Fitting a nanobody to a bacterial STAS/SEC14 domain protein

The site on this bacterial STAS/SEC14 domain-containing protein poses a mixed chemical problem. Aromatic side chains and a stretch of exposed backbone lie between helices and loops that carry a good deal of charge, most of it acidic. A binder has to cover the greasy surface while giving the polar groups it buries acceptable partners.

The target sequence is: MGITYTFEQGFLWYRMSGHQNVEETRAGFEAAFQDPAFRPGLPVLIDARDTPGRRSASDLASLAAFFGAHRHVLGRRFALLISEKNPSPGKYSRVLVPQSDRYKVRFFVFYEPEAAIEWLTSPEATD

The starting nanobody is: EVQLVESGGGVVQPGGSLRLSCVASRITVSDDYMAWYRQTPGNQRDWLATIFPNGNTFYADSVKGRFTVSRDNAKNTVYLQMNSLRPEDTALYYCRDQYSGYWGQGTLVTVSS

Predicted structure:
Amino acid sequence: MGITYTFEQGFLWYRMSGHQNVEETRAGFEAAFQDPAFRPGLPVLIDARDTPGRRSASDLASLAAFFGAHRHVLGRRFALLISEKNPSPGKYSRVLVPQSDRYKVRFFVFYEPEAAIEWLTSPEATD
Amino acid sequence: EVQLVESGGGVVQPGGSLRLSCVASRITVSDDYMAWYRQTPGNQRDWLATIFPNGNTFYADSVKGRFTVSRDNAKNTVYLQMNSLRPEDTALYYCRDQYSGYWGQGTLVTVSS
Repeated sequence: MGITYTFEQGFLWYRMSGHQNVEETRAGFEAAFQDPAFRPGLPVLIDARDTPGRRSASDLASLAAFFGAHRHVLGRRFALLISEKNPSPGKYSRVLVPQSDRYKVRFFVFYEPEAAIEWLTSPEATD
Repeated sequence: EVQLVESGGGVVQPGGSLRLSCVASRITVSDDYMAWYRQTPGNQRDWLATIFPNGNTFYADSVKGRFTVSRDNAKNTVYLQMNSLRPEDTALYYCRDQYSGYWGQGTLVTVSS
């Protein structure tokens, strides 16, 4: 329940399940920074396929602000992986993708883990 | 609403080539990230390739080196060039607007001798 994380080959994989309030979400993401295995500069996979997909535009903007604020500790690429059954996938893209310019990072939304991982681990980080 | 229309499927022999087209309406393909998928009966759709707004492309390992995604902004069209086709490439091929999540209706590719 909540947010768990693993350190993969070249990226940090957060797995979200169920509902979390704003504070639980922030705390769940911050836990990885304190793990002795944490290394700076990892691009991030935010796996939200097991969540209801009902986050507000305000909540999504807060997510972007959190990762944007940590871009110097994390990498600059953030993939949000959502379920095919997400009721509002366009909202996720419309809120997150434009935040890329604001925070000098790259946010993209994906539906398949292979696509997200290929983008995150590409050595020619071309978006 | 977004509408995506795939075409260019057909029957081809192994080793052959096809170019699929996906004509979009109510979106601008150069502003969105567009993807190609394929599906065989009884299976989930498999991601094949994505083209990002800046023109960069990424491919699934199964098609790297054989398939190329591109676009023509004047025609609002995304292409999938498929070379060195194999019988296992037989599938229904879909384009998708990743930004909105909408699918096209698909175009059938059959690779058989």

Residues are numbered sequentially along each chain, with no antibody numbering scheme. Every structure and binding effect described here is a computational prediction, and none has been measured.

At the outset, the binder's Y33 in CDR1 and F52 in CDR2 lie against the target strand that carries F108, V109 and F110. CDR3 reaches the target's Y111 and the helix bearing S93, R94 and V97. The binder's framework contributes too: Y37 rests on target E112, W47 covers E112, E114, A115 and E118, and K64 forms a salt bridge with E118. Each step edits the parent sequence, meaning the best design so far.

Step 1. Q98L and S100Y, both in CDR3, send predicted affinity sharply down. In the parent sequence, Q98 lies against the target's Y111 and hydrogen bonds to it through the backbone, while binder S100 only grazes the target's P89, G90 and Y111. The variant cannot be placed on the target with confidence, so there are no new contacts to read. Losing a polar amide or adding a bulky ring could each disturb the loop, and the pair does not tell us which matters.

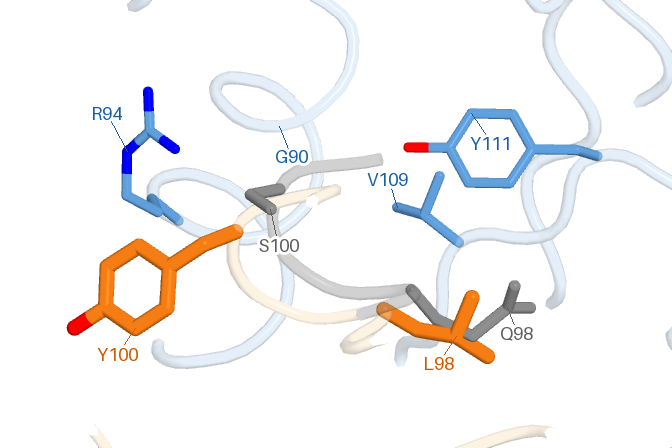
The Q98L and S100Y edits near target G90, R94, V109 and Y111, with old side chains in gray, new ones in orange and target residues in blue. Throughout, dashed lines are the polar contacts of just the one model drawn; the text follows the consensus of the predictions, so the two can differ.

Step 2. With Y33F in CDR1 and Y99K in CDR3, predicted affinity falls a long way. Binder Y33 normally sits on the target's F108 and V109 and hydrogen bonds to the V109 backbone. Binder Y99 lies along the target's S93, R94 and V97, with a backbone hydrogen bond to S93. No reliable binding mode remains. Phenylalanine lacks the hydroxyl, and lysine replaces a broad ring with a positive charge near R94, so either edit could be responsible.

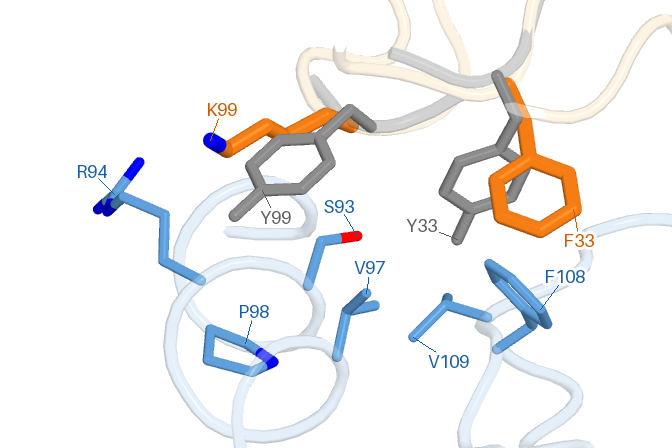
Y33F and Y99K, laid onto the earlier design's pose, with target S93, R94, V97, F108 and V109.

Step 3. For N54Y and N56K in CDR2, the computed change in binding is a decrease. The two asparagines hydrogen bond to the target's tail, N54 to D127 and N56 to T126. Afterwards Y54 finds no lasting partner, while K56 makes a salt bridge with D127. The new ion pair does not make up for whatever is lost, perhaps because an exposed chain end is mobile and already well solvated.

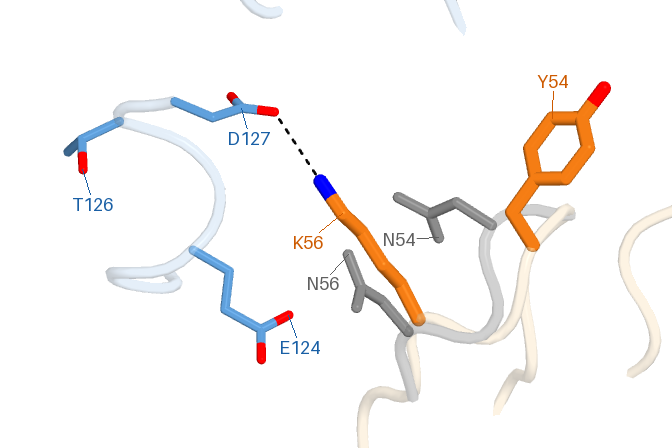
N54Y and N56K beside target E124, T126 and D127.

Step 4. Y33R, alone in CDR1, greatly weakens predicted binding. The parent's contacts with target F108 and V109 give way to a complex too uncertain to interpret. Arginine can donate hydrogen bonds, but it is flexible and charged, and I suspect it is a poor fit for this largely nonpolar patch of strand.

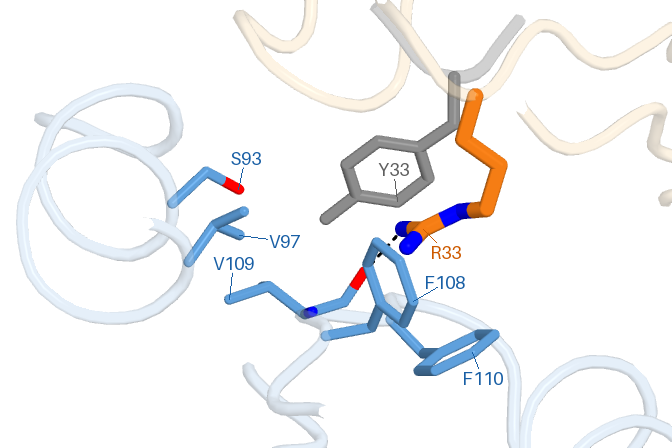
Y33R with target S93, V97, F108, V109 and F110.

Step 5. The variant carrying N54L in CDR2 and Y99H in CDR3 looks, in the model, like a far worse binder than the parent sequence. Leucine cannot repeat the asparagine's hydrogen bond to target D127, and histidine offers a smaller, more polar ring to the target's S93, R94 and V97. With no trustworthy placement and two changes at once, the blame cannot yet be divided.

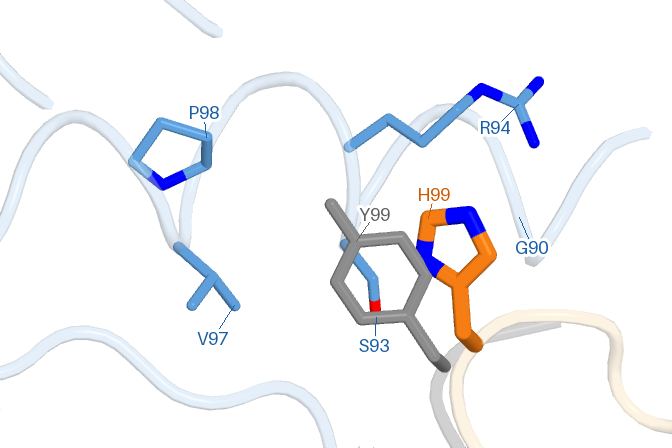
The Y99H edit with target G90, S93, R94, V97 and P98.

Step 6. R96Y in CDR3 loosens the predicted grip severely. Binder R96 does two jobs, forming a salt bridge with the target's E84 and lying against its Y111. Tyrosine could in principle pack against a ring, but it cannot supply the charge, and the variant finds no convincing seat. The likely lesson is that this acidic neighborhood needs a cation.

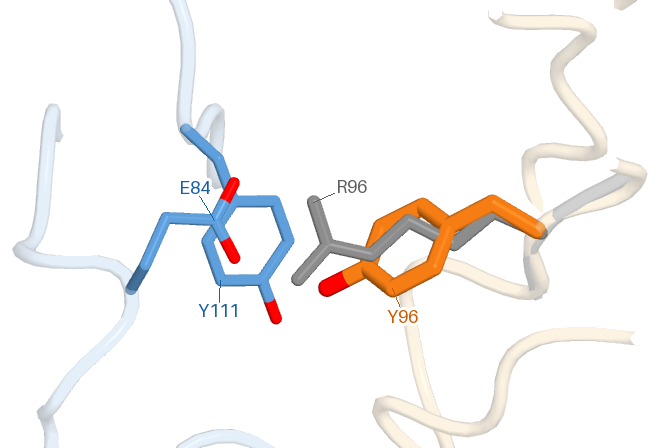
R96Y, laid onto the earlier design's pose, with target E84 and Y111.

Step 7. F52I and N54R, both in CDR2, bring predicted affinity steeply down. Binder F52 nestles among three target aromatics, F108, F110 and W119, and N54 hydrogen bonds to D127. The variant's docking is unresolved. Isoleucine keeps the hydrophobicity but loses the flat face and reach of the ring, which makes it my first suspect, although the arginine may contribute.

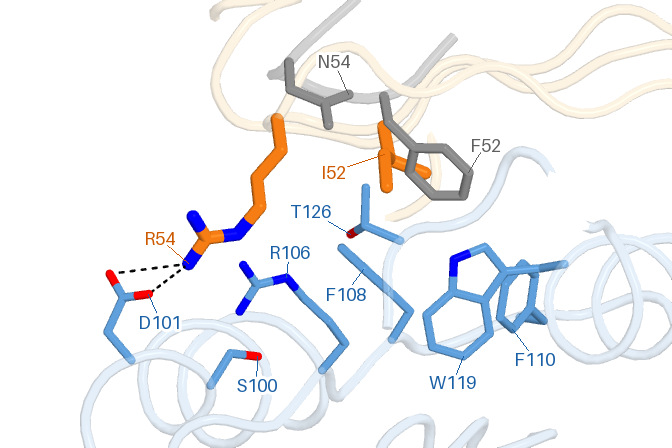
F52I and N54R with target residues including R106, F108, F110, W119 and T126.

Step 8. With Y99H alone in CDR3, predicted affinity drops a long way. Again no dependable complex replaces the tyrosine's contacts with target S93, R94 and V97. This edit would therefore suffice to account for step 5, which tells us little about N54L. Merely having a ring is not enough here, and the helix face appears to need the larger surface of tyrosine.

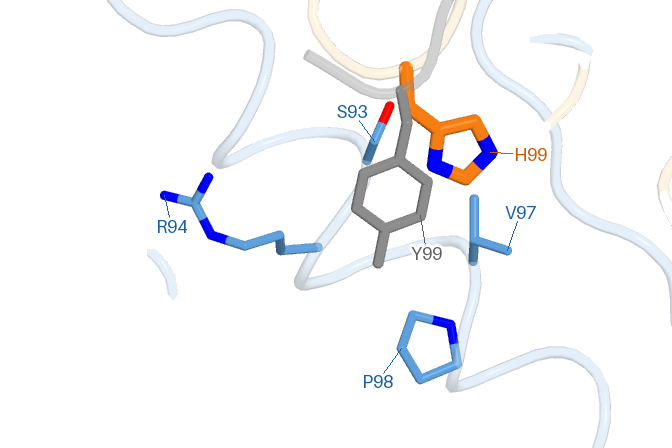
Y99H against target S93, R94, V97 and P98.

Step 9. For Y33L in CDR1 with N56S in CDR2, the modelled change in binding is a decrease. L33 settles against the target's F108 and F110, giving up the tyrosine's contact and hydrogen bond with V109. S56 loses the asparagine's bond to target T126 and gains nothing steady. A nonpolar side chain can evidently occupy position 33 in this variant, but two hydrogen bonds are gone, and either loss may matter.

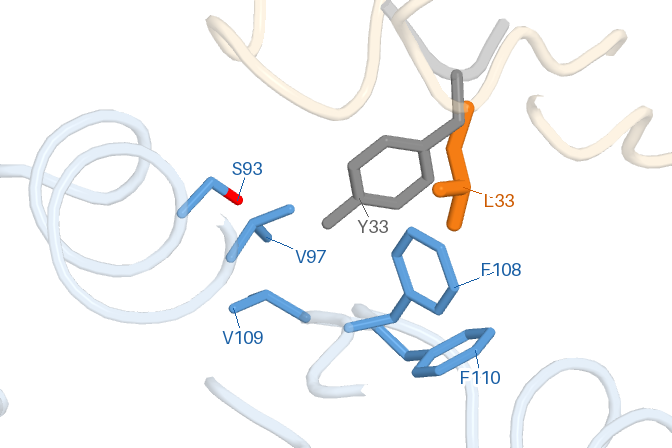
The Y33L edit with target S93, V97, F108, V109 and F110.

Step 10. Q98N and S100E in CDR3 strengthen predicted binding. N98 stays against the target's Y111, though the backbone hydrogen bond made by Q98 is not seen in this model. Where binder S100 made only glancing contact, E100 forms a salt bridge with the target's R94. That bridge is the natural explanation, since it answers a positive charge on a mostly acidic site, but the edits are not separated. Both enter the parent sequence.

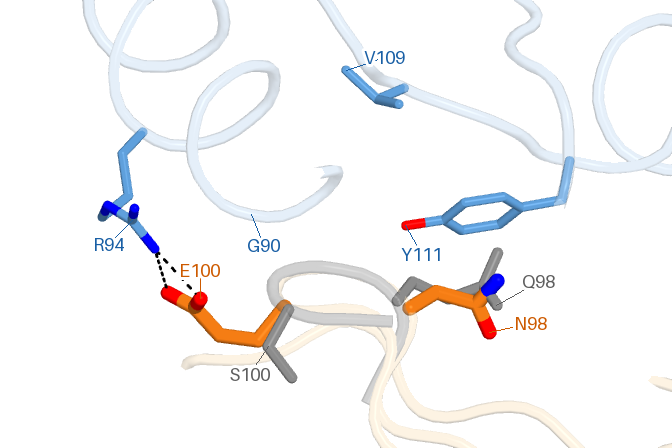
Q98N and S100E with target G90, R94, V109 and Y111.

Step 11. The G101K variant, edited in CDR3, is predicted to be a much poorer binder than the parent sequence. The glycine just brushes the target's Y111, and with lysine in its place the complex is no longer well defined. A long, charged side chain may crowd this corner or disturb the loop, but there are no contacts to confirm either idea.

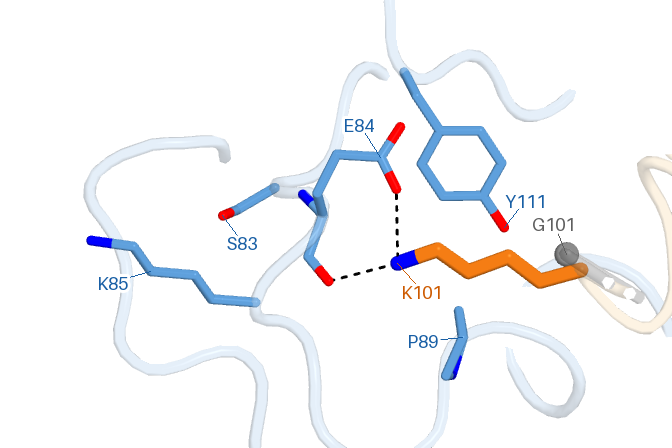
G101K near target S83, E84, K85, P89 and Y111.

Step 12. F58S in CDR2 tightens the predicted grip. The phenylalanine lies across the target's E118, W119 and S122, whereas serine hardly reaches E118 and W119. Elsewhere, binder P53 comes into contact with target F108. Lost packing does not explain a gain by itself, but removing the ring may let CDR2 settle closer to the strand. S58 is carried forward.

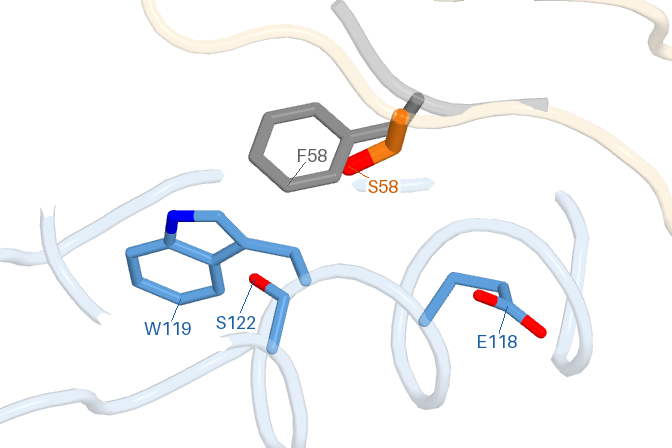
F58S with target E118, W119 and S122.

Step 13. Y99T in CDR3 takes predicted affinity sharply down. This time there are contacts to read: threonine only skims the target's P89, G90 and S93, and the tyrosine's packing along R94 and V97 is gone, as is the backbone hydrogen bond to S93. As with histidine, a smaller side chain seems unable to cover the helix.

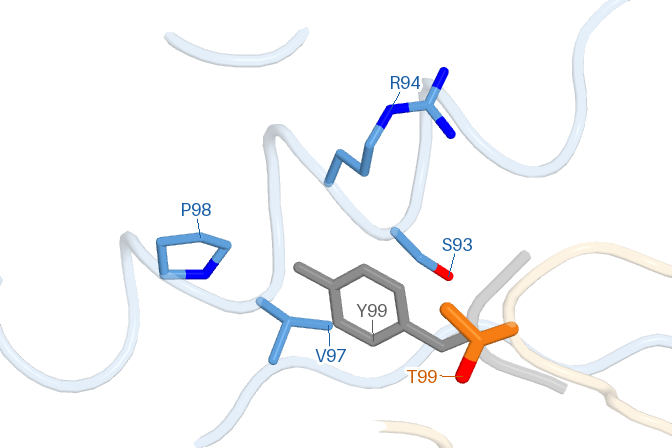
Y99T with target S93, R94, V97 and P98.

Step 14. With E100W in CDR3, predicted affinity goes down. Tryptophan leans on the target's R94 but gives up the salt bridge. Its neighbors shift as well: binder N98 loses its packing against target Y111 and the backbone hydrogen bond it makes there in the current parent, and it takes over from Y99 in bonding to S93. The loop appears to rearrange around the bulky ring, which supports keeping an acid opposite R94.

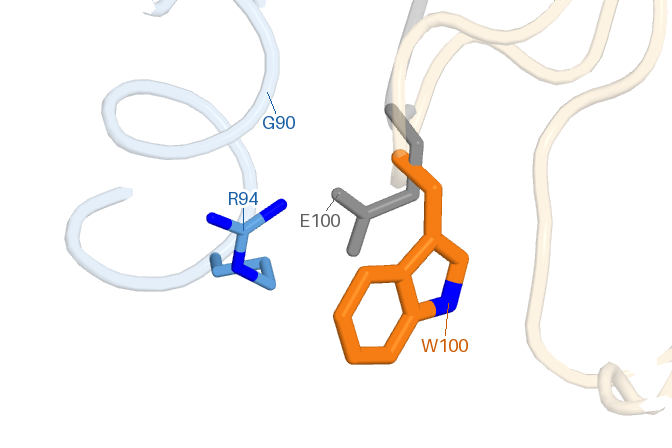
E100W with target G90 and R94.

Step 15. For Y33F alone in CDR1, the computed change in binding is a large decrease, and the variant has no secure placement. Only the hydroxyl is removed, which points to its hydrogen bond with the target's V109 backbone. Leucine lacks that group too, yet fares less badly alongside N56S in step 9, in an earlier parent. The bond therefore seems valuable without being essential for every side chain to dock.

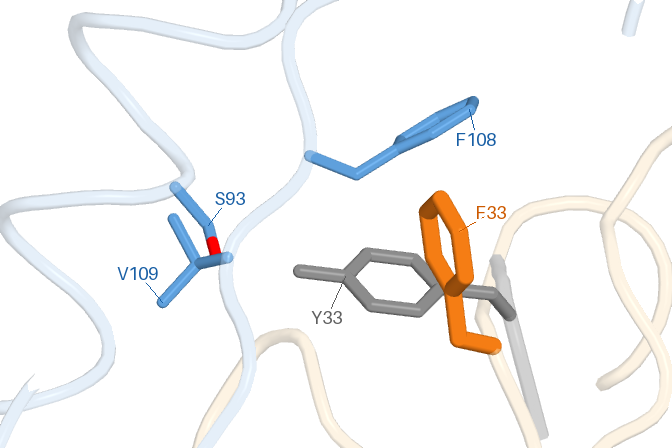
Y33F with target S93, F108 and V109.

Step 16. F52S in CDR2 together with N98H in CDR3 greatly weakens predicted binding. Serine removes the ring that meets the target's F108, F110 and W119, and histidine alters a residue that packs against and hydrogen bonds to Y111. No credible complex results. Both variants that replace F52 fare very badly, although each carries a second edit.

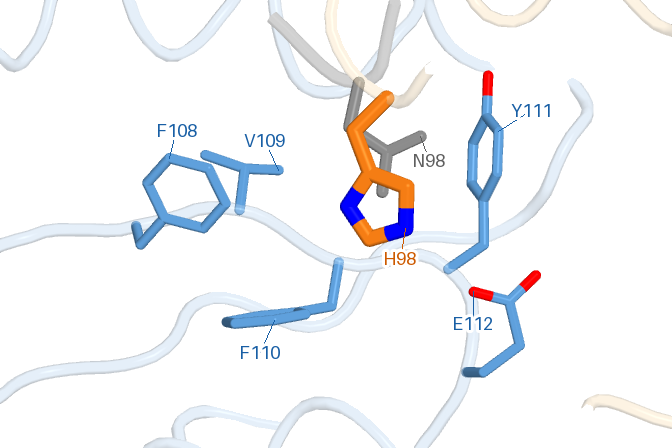
The N98H edit with target F108, V109, F110, Y111 and E112.

Step 17. The variant with N54D in CDR2 and G101S in CDR3 looks, by prediction, like a better binder than the parent sequence. By now N54 has no steady target contact, and D54 sits near the like charge of target D127, which does not explain a gain. S101 rests against the target's P89, where glycine only touched Y111 lightly. A small side chain may fit where lysine does not, but neither edit is isolated. Both are kept.

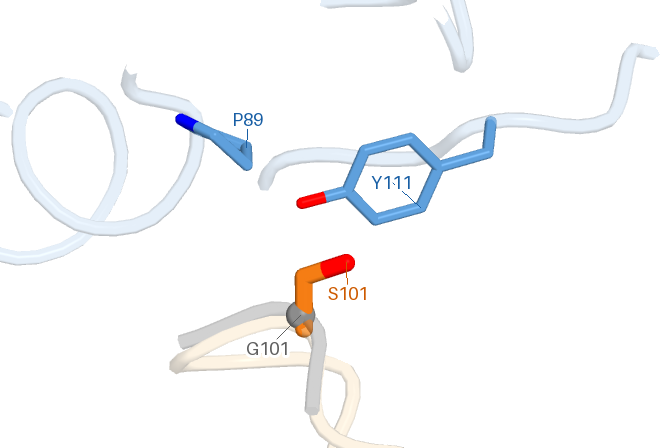
The G101S edit with target P89 and Y111.

The best design overall carries N54D, F58S, Q98N, S100E and G101S. It is predicted to bind far better than the starting nanobody, with a confidently modelled interface.

Its sequence is: EVQLVESGGGVVQPGGSLRLSCVASRITVSDDYMAWYRQTPGNQRDWLATIFPDGNTSYADSVKGRFTVSRDNAKNTVYLQMNSLRPEDTALYYCRDNYESYWGQGTLVTVSS

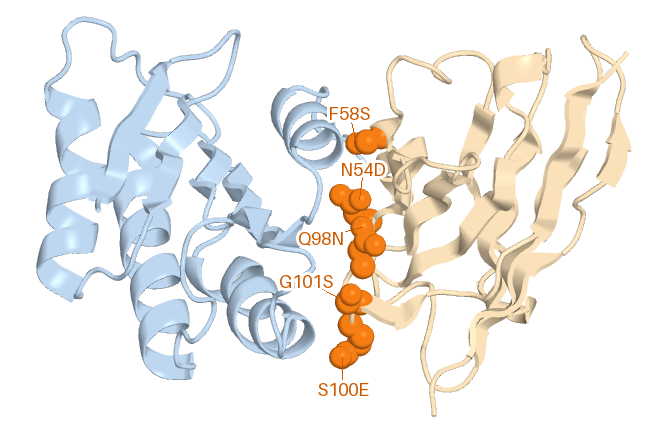
The whole final complex, with the target in pale blue, the binder in pale orange and side chains that differ from the start as orange spheres.

For this target, the predictions favor an aromatic core with matched charges around it. The binder's Y33 supplies a ring and a hydroxyl to the target strand at F108 and V109, and Y99 covers the helix at S93, R94 and V97. F52 meets the target's F108, F110 and W119, with P53 beside it, though its importance rests on paired edits. Position 96 wants a cation, and in the final model its arginine bridges both target E84 and E112, while position 100 favors an acid facing R94. Framework Y37, W47 and K64 hold the target's E112 to E118 region but are untested.

The predictions also favor small side chains at binder positions 58 and 101, and accept asparagine at 98. They argue against replacing either core tyrosine, even conservatively, and against a bulky ring at 100 or lysine at 101. Nor do they give much reason to chase the target's tail, since the variant with a salt bridge to D127 loses ground and the best design tolerates an acid beside it.